Side-chain changes in a minibinder directed at a bacterial BrnT family toxin

Target sequence: MRFEWDERKRLRNIDKHGLDFRDVFMLFEAPHVIVPSRHSGPEPRSLAIGAIEGRIVTTVFTRRGANRRIISLRSARDDERRHYLQLLS

Starting minibinder, 63 residues: MRKEIVLKIEAEKKTPEKVKAYLKRVIEEQAKKGLKYLYPSIELRIASDGSPIYKIEIYFYRQ

Predicted starting complex, target first:
Amino acid sequence: MRFEWDERKRLRNIDKHGLDFRDVFMLFEAPHVIVPSRHSGPEPRSLAIGAIEGRIVTTVFTRRGANRRIISLRSARDDERRHYLQLLS
Amino acid sequence: MRKEIVLKIEAEKKTPEKVKAYLKRVIEEQAKKGLKYLYPSIELRIASDGSPIYKIEIYFYRQ
Repeated sequence: MRFEWDERKRLRNIDKHGLDFRDVFMLFEAPHVIVPSRHSGPEPRSLAIGAIEGRIVTTVFTRRGANRRIISLRSARDDERRHYLQLLS
Repeated sequence: MRKEIVLKIEAEKKTPEKVKAYLKRVIEEQAKKGLKYLYPSIELRIASDGSPIYKIEIYFYRQ
């Protein structure tokens, strides 16, 4: 599985959230949960909830063939963290 | 040294309780065969009737 992103968005994400898209592979290479996003745009979005270095985080992504395009990476919301723990603890 | 995946298991379950029970069972079964698991991926889908479906993917390798 390979990842792609907009480099300007990667830098903004670091500034806003202190999380780097370059680390997203850690989430997908560890136990994780994927849920659909209720995004009304033309390209479906998904949320993946997992852990990076002990933090429970959420990435918003779309599927692009064999690639996943990363849109954002942030700390998990309380409901997302509870869902992750419900399935994986 | 790279881990070589020797088994990929896919399953579908309808509740979180069945997901957890299945993961526990399959991990224990493969551990008896000397296999370690790498990471589960659990994807929630909503079926056309509105009911949840949890798709499980889990990978095993020999240590």

The site comprises the target's H32–P36 strand, the preceding residues F28–P31, R63 on another strand, and a helical patch around L87. The binder's second strand pairs with the target's strand through backbone hydrogen bonds from P40, I42 and L44, while binder residues P16, V19, K20, I42 and Y54 gather around target L87. All structures and binding outcomes here are computed predictions, not measurements. Each candidate is made from, and compared with, the best design so far, called the working design. Changed residues always belong to the binder.

The first candidate, E43→G, is predicted to diminish binding sharply. In the second strand, E43 packs against target I34 and forms a salt bridge with target R63; with glycine, the binder cannot be placed confidently. Glycine removes the side chain and favors strands poorly, and either effect could be responsible.

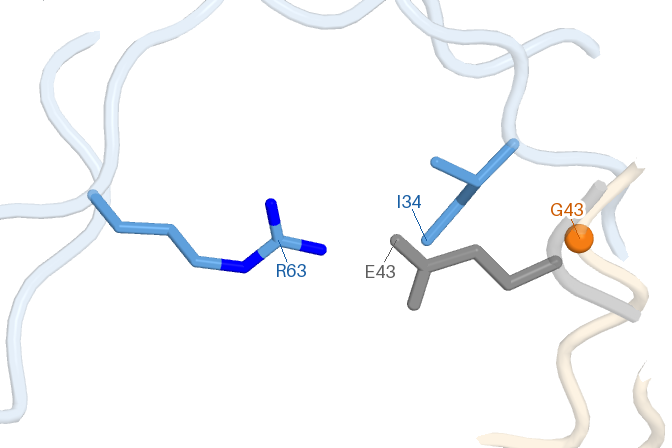
E43→G beside target I34 and R63, with the old side chain in gray, the new one in orange and target residues in blue. Throughout, dashed lines are the polar contacts of just the one model drawn; some don't hold up in repeat predictions, and the text doesn't count them.

L7→K, in the first strand, is predicted to boost binding. Neither leucine nor lysine holds a steady contact with the target, so the contacts do not explain the gain. K7 enters the working design.

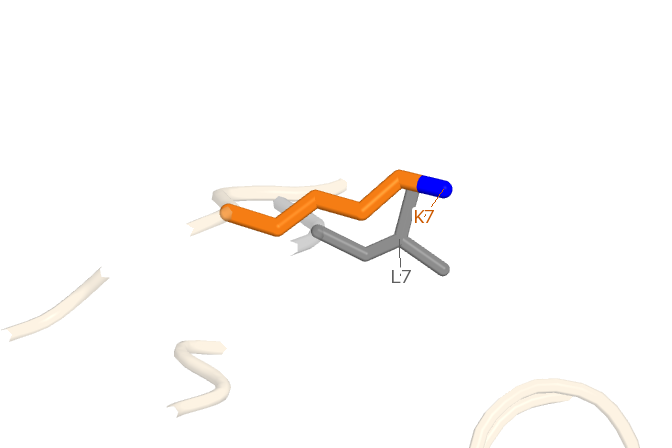
L7→K, with no target residue near enough to draw.

With S41→E, predicted binding diminishes. This second-strand serine packs against target H32 and hydrogen-bonds to it. Glutamate does both, and also reaches target I34 and forms a salt bridge with target R68. The added contacts leave the decline unexplained, and S41 stays.

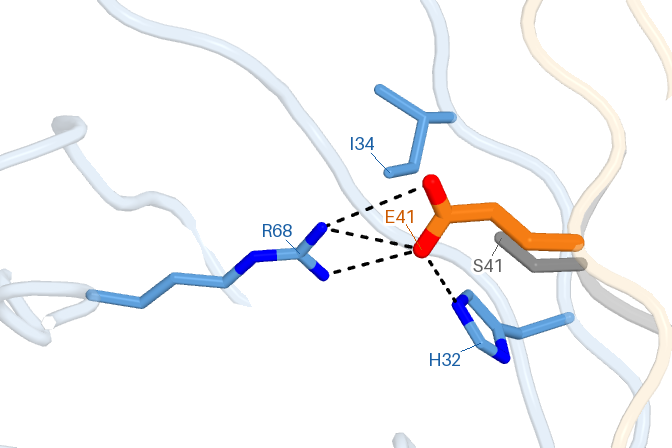
S41→E with target H32, I34 and R68.

Combining K36→L, S41→E and S48→D also diminishes predicted binding. Position 36, in the second strand, and position 48, in a loop, have no steady target contacts before or after. E41 again adds I34 and R68, while binder Y39 loses the packing it has on target H32 in the working design. The decline cannot be assigned to one change, and none is kept.

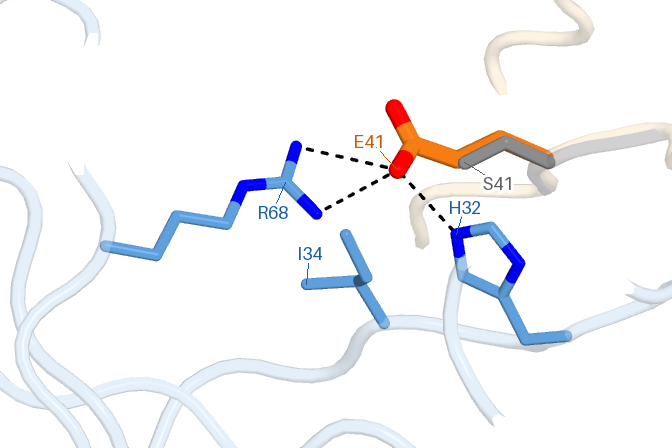
S41→E in the combined candidate, with target H32, I34 and R68.

M1→Q, E10→V and A11→G together bring a predicted boost in binding. Position 1 is at the chain's start and the others are in the first strand; none engages the target steadily in either form. An effect on the binder's own fold is possible, but no single change can be credited. All three are carried forward.

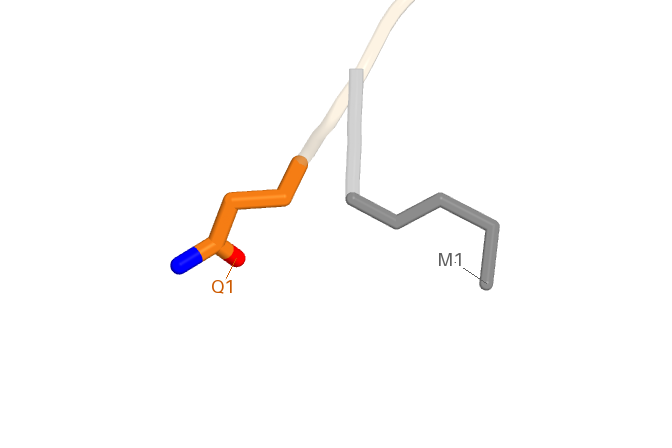
M1→Q, with the old binder laid onto the new pose and no target residue near enough to draw.

On this updated background, S41→E leaves predicted binding about the same. Glutamate once more preserves the hydrogen bond to target H32 and adds I34 packing and the R68 salt bridge. Its cost seems to depend on the surrounding sequence, but the extra charge pair still brings no gain, and serine remains.

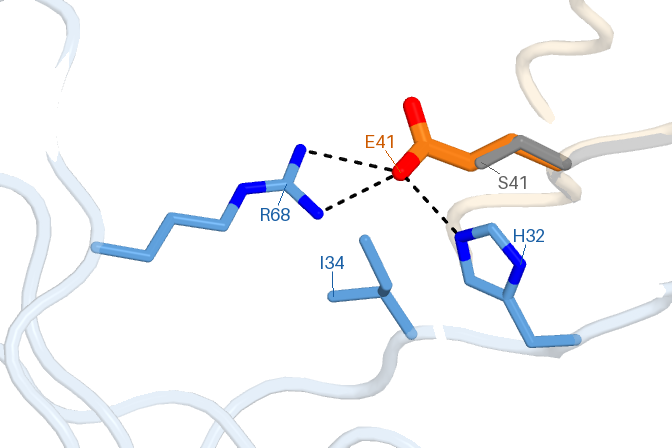
S41→E on the updated background, with target H32, I34 and R68.

P40→V is predicted to make little difference to binding. Like proline, valine in this second-strand position packs against target P31 and keeps the backbone hydrogen bond with target H32, although binder Y39 loses its contact with P31. The proline ring appears dispensable, but the working design retains it.

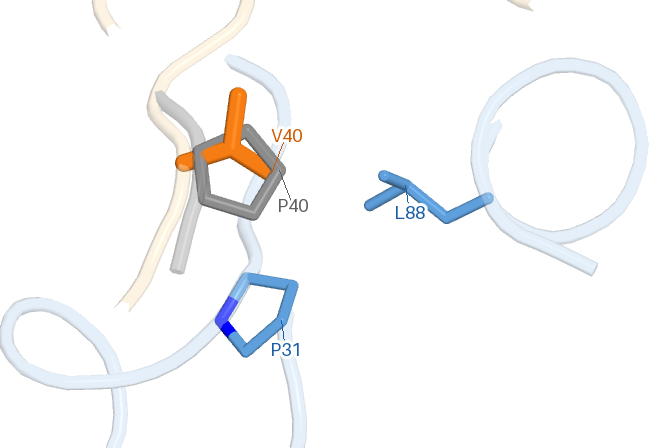
P40→V with target P31 and L88.

A large predicted drop in binding follows P16→L. In the binder's helix, P16 rests against target Q86 and L87, whereas the leucine candidate has no reliable placement. Proline is compact and often suits the start of a helix, so leucine may crowd the target or unsettle the local backbone. P16 stays.

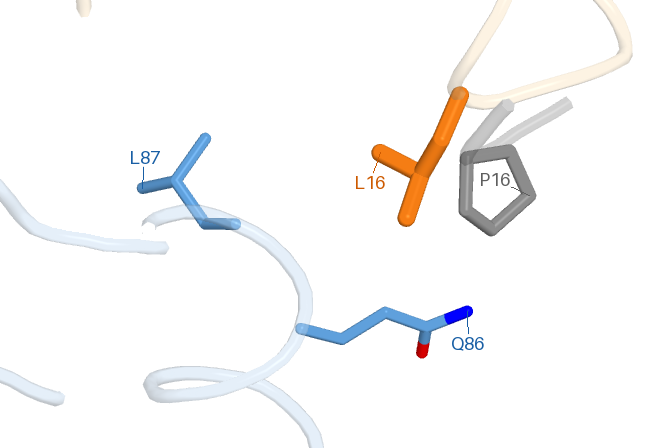
P16→L with target Q86 and L87.

K36→L on its own is predicted to boost binding. Neither residue contacts the target steadily, so any explanation is indirect; a hydrophobic side chain might steady the second strand. L36 joins the working design. Its earlier appearance in an unsuccessful combination, on a different background, shows how little a group reveals about each member.

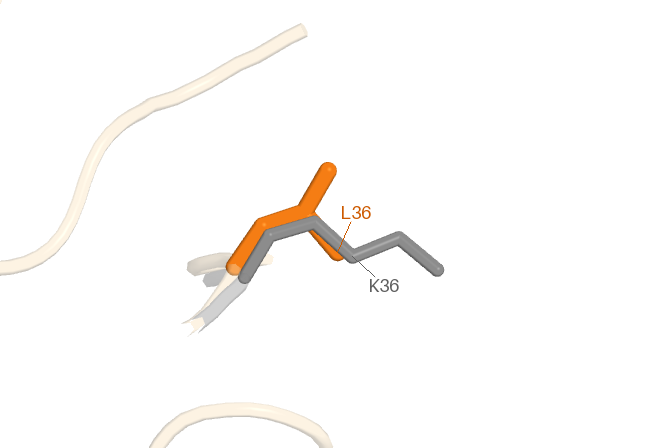
K36→L, with no target residue near enough to draw.

Together, K20→Q, L23→V and Y39→R greatly diminish predicted binding. In the helix, Q20 trades lysine's packing on target L87 for a hydrogen bond to the backbone of target S89, and V23 loses leucine's marginal contact with target L87 and L88. In the second strand, Y39 lies across target E29, A30, P31 and H32, but arginine retains only E29 and A30. Thinner packing at both patches is a plausible cause, though the shares cannot be separated. The set is discarded.

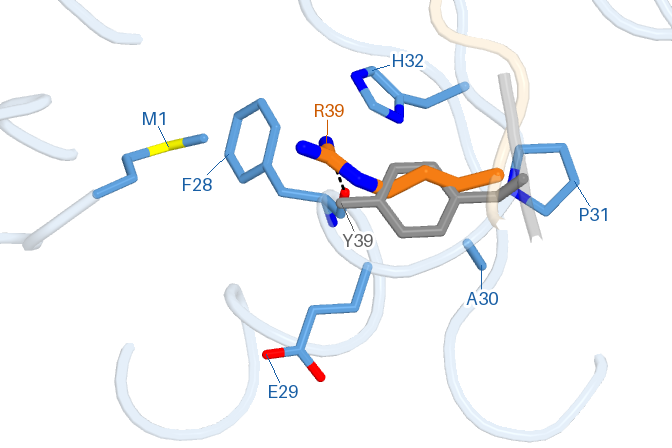
Y39→R with target M1, F28, E29, A30, P31 and H32.

Predicted binding is essentially unaffected by I53→L. This exchange of similar hydrophobic residues in the third strand involves no steady target contact before or after, and I53 is retained.

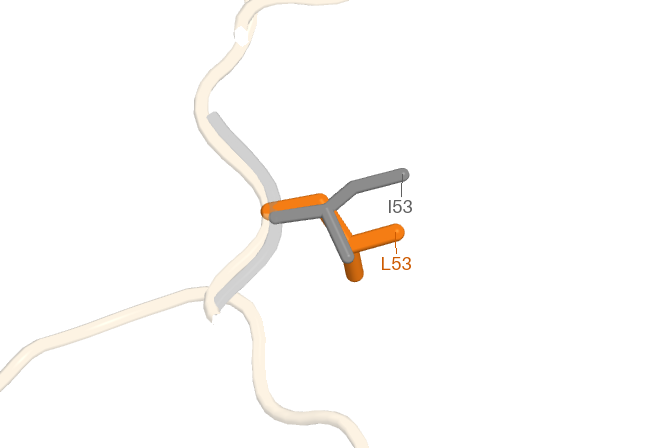
I53→L, with no target residue near enough to draw.

Y54→N, at the next position, is predicted to diminish binding severely. In the working design, tyrosine packs against target L87 and hydrogen-bonds to target H83; the asparagine candidate yields no dependable complex. Asparagine can form hydrogen bonds, but probably lacks the reach and nonpolar surface needed here. Y54 stays.

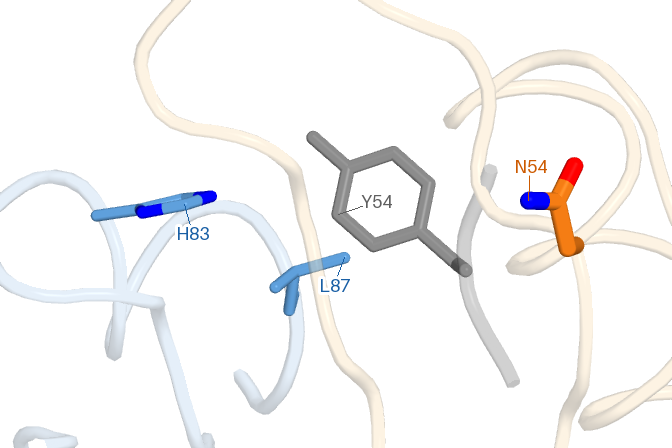
Y54→N laid onto the earlier design's pose, with target H83 and L87.

The second-strand changes Y37→F, I42→L and E43→Q cause a steep fall in predicted binding. Beforehand, Y37 only grazes target P31, I42 pairs with the target backbone at H32 and I34 while packing on L87 and L88, and E43 meets I34 and R63. Afterward, the binder's position is uncertain. Losing isoleucine's strand-favoring branched shape or glutamate's charge could matter, but these conservative changes are not tested separately, and none is adopted.

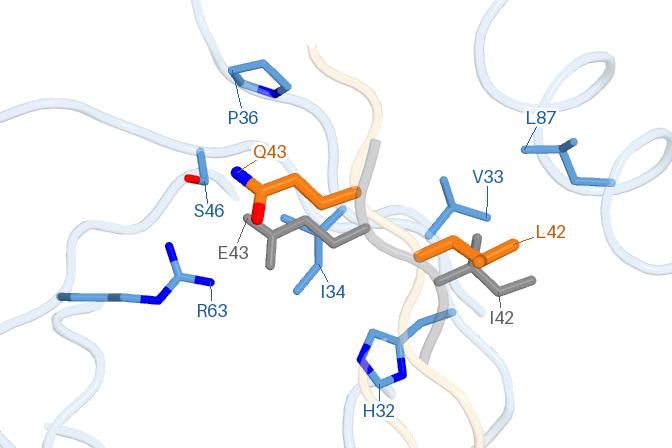
I42→L and E43→Q with target H32, V33, I34, P36, S46, R63 and L87.

For S41→F, the prediction is greatly diminished binding. Phenylalanine packs against target H32 and I34 but cannot make serine's hydrogen bond to H32. Glutamate, which keeps that bond, does less harm, suggesting that a polar partner for the histidine matters more than added packing. The ring's bulk may also contribute. S41 is kept.

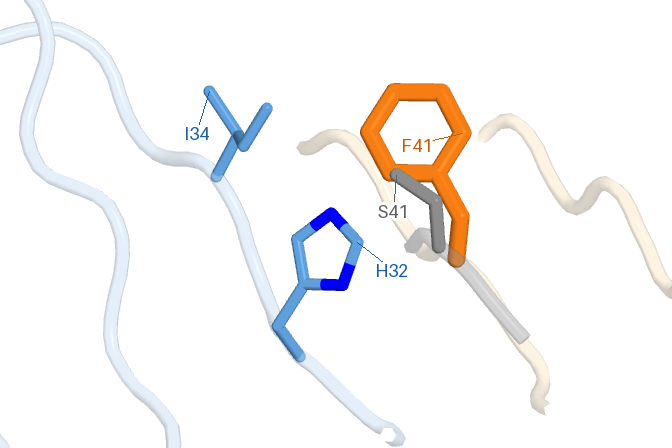
S41→F with target H32 and I34.

P16→L, Y39→A and S41→Q in combination are predicted to diminish binding heavily. The original residues respectively contact target Q86 and L87, the E29–H32 stretch, and H32; the candidate has no trustworthy arrangement on the target. Because P16→L alone gives a similar result, little can be concluded about the other changes. The working design stands.

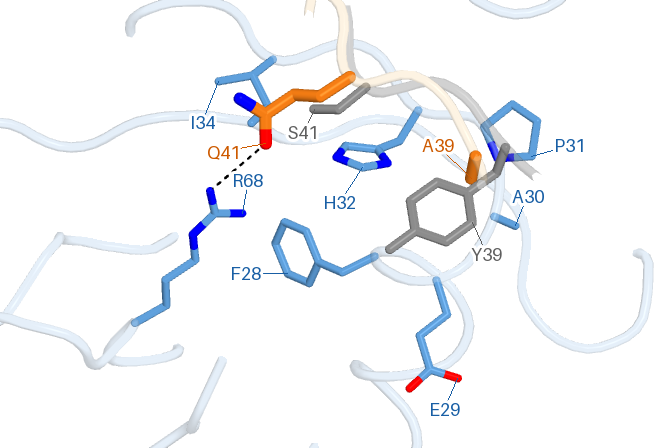
Y39→A and S41→Q with target F28, E29, A30, P31, H32, I34 and R68.

P40→V, now in the presence of L36, again leaves predicted binding roughly level. Valine preserves the packing on target P31 and the backbone hydrogen bond with target H32, and this time Y39 loses no contact. Either compact nonpolar residue seems adequate, and proline remains.

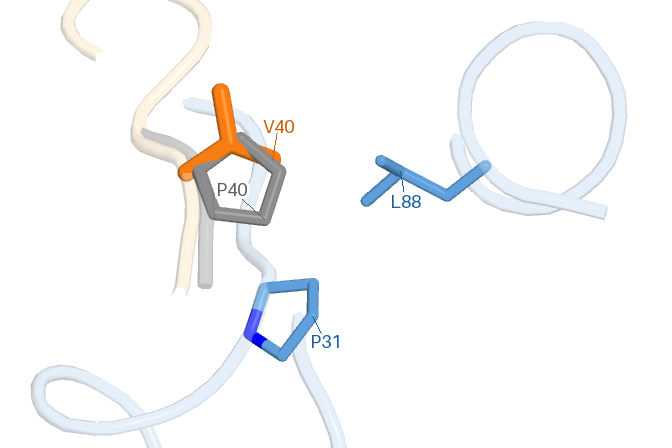
P40→V in the L36 background, with target P31 and L88.

Y39→F produces no appreciable shift in predicted binding. Phenylalanine covers the same target residues, E29 through H32, and adds F28, while binder Y54 loses its hydrogen bond to target H83. The tyrosine hydroxyl at position 39 thus appears unnecessary when the ring is preserved. The change is not adopted.

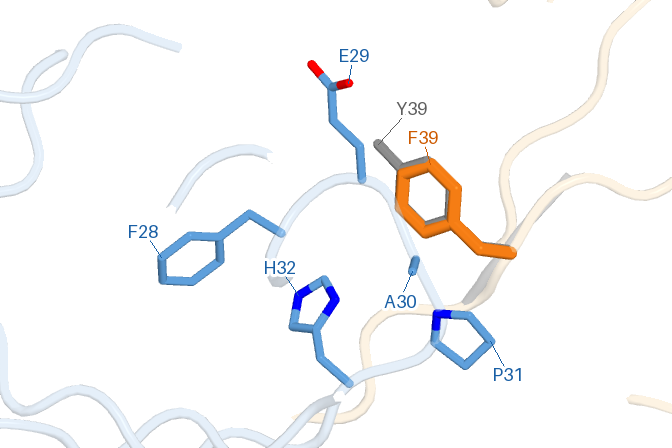
Y39→F with target F28, E29, A30, P31 and H32.

The best design overall carries M1→Q, L7→K, E10→V, A11→G and K36→L. It has a confidently modelled interface and is predicted to bind far better than the starting design.

Final sequence: QRKEIVKKIVGEKKTPEKVKAYLKRVIEEQAKKGLLYLYPSIELRIASDGSPIYKIEIYFYRQ

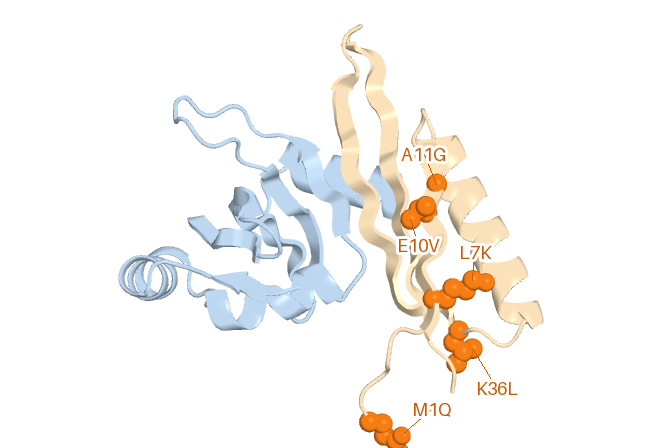
The final complex, with the target in pale blue, the binder in pale orange and side chains that differ from the start as orange spheres.

Against this target, the predictions favor a binder strand that pairs with target H32 and I34 through the backbone at positions 40, 42 and 44. Along it, they favor an aromatic ring at 39 over target E29–H32, proline or valine at 40 against target P31, a small hydrogen-bonding serine at 41 for target H32, and glutamate at 43 beside target I34 and R63. Around target L87, they favor compact P16 and the large ring of Y54. V19, K20 and I42 complete that patch and L44 covers target V35, although none of these is varied alone.

The predictions argue against glycine at 43, leucine at 16, asparagine at 54 and phenylalanine at 41, and show no benefit in reaching for target R68 with E41. Every retained change lies at a position without steady target contact, so the favored course is to preserve the contacting residues and refine the binder around them.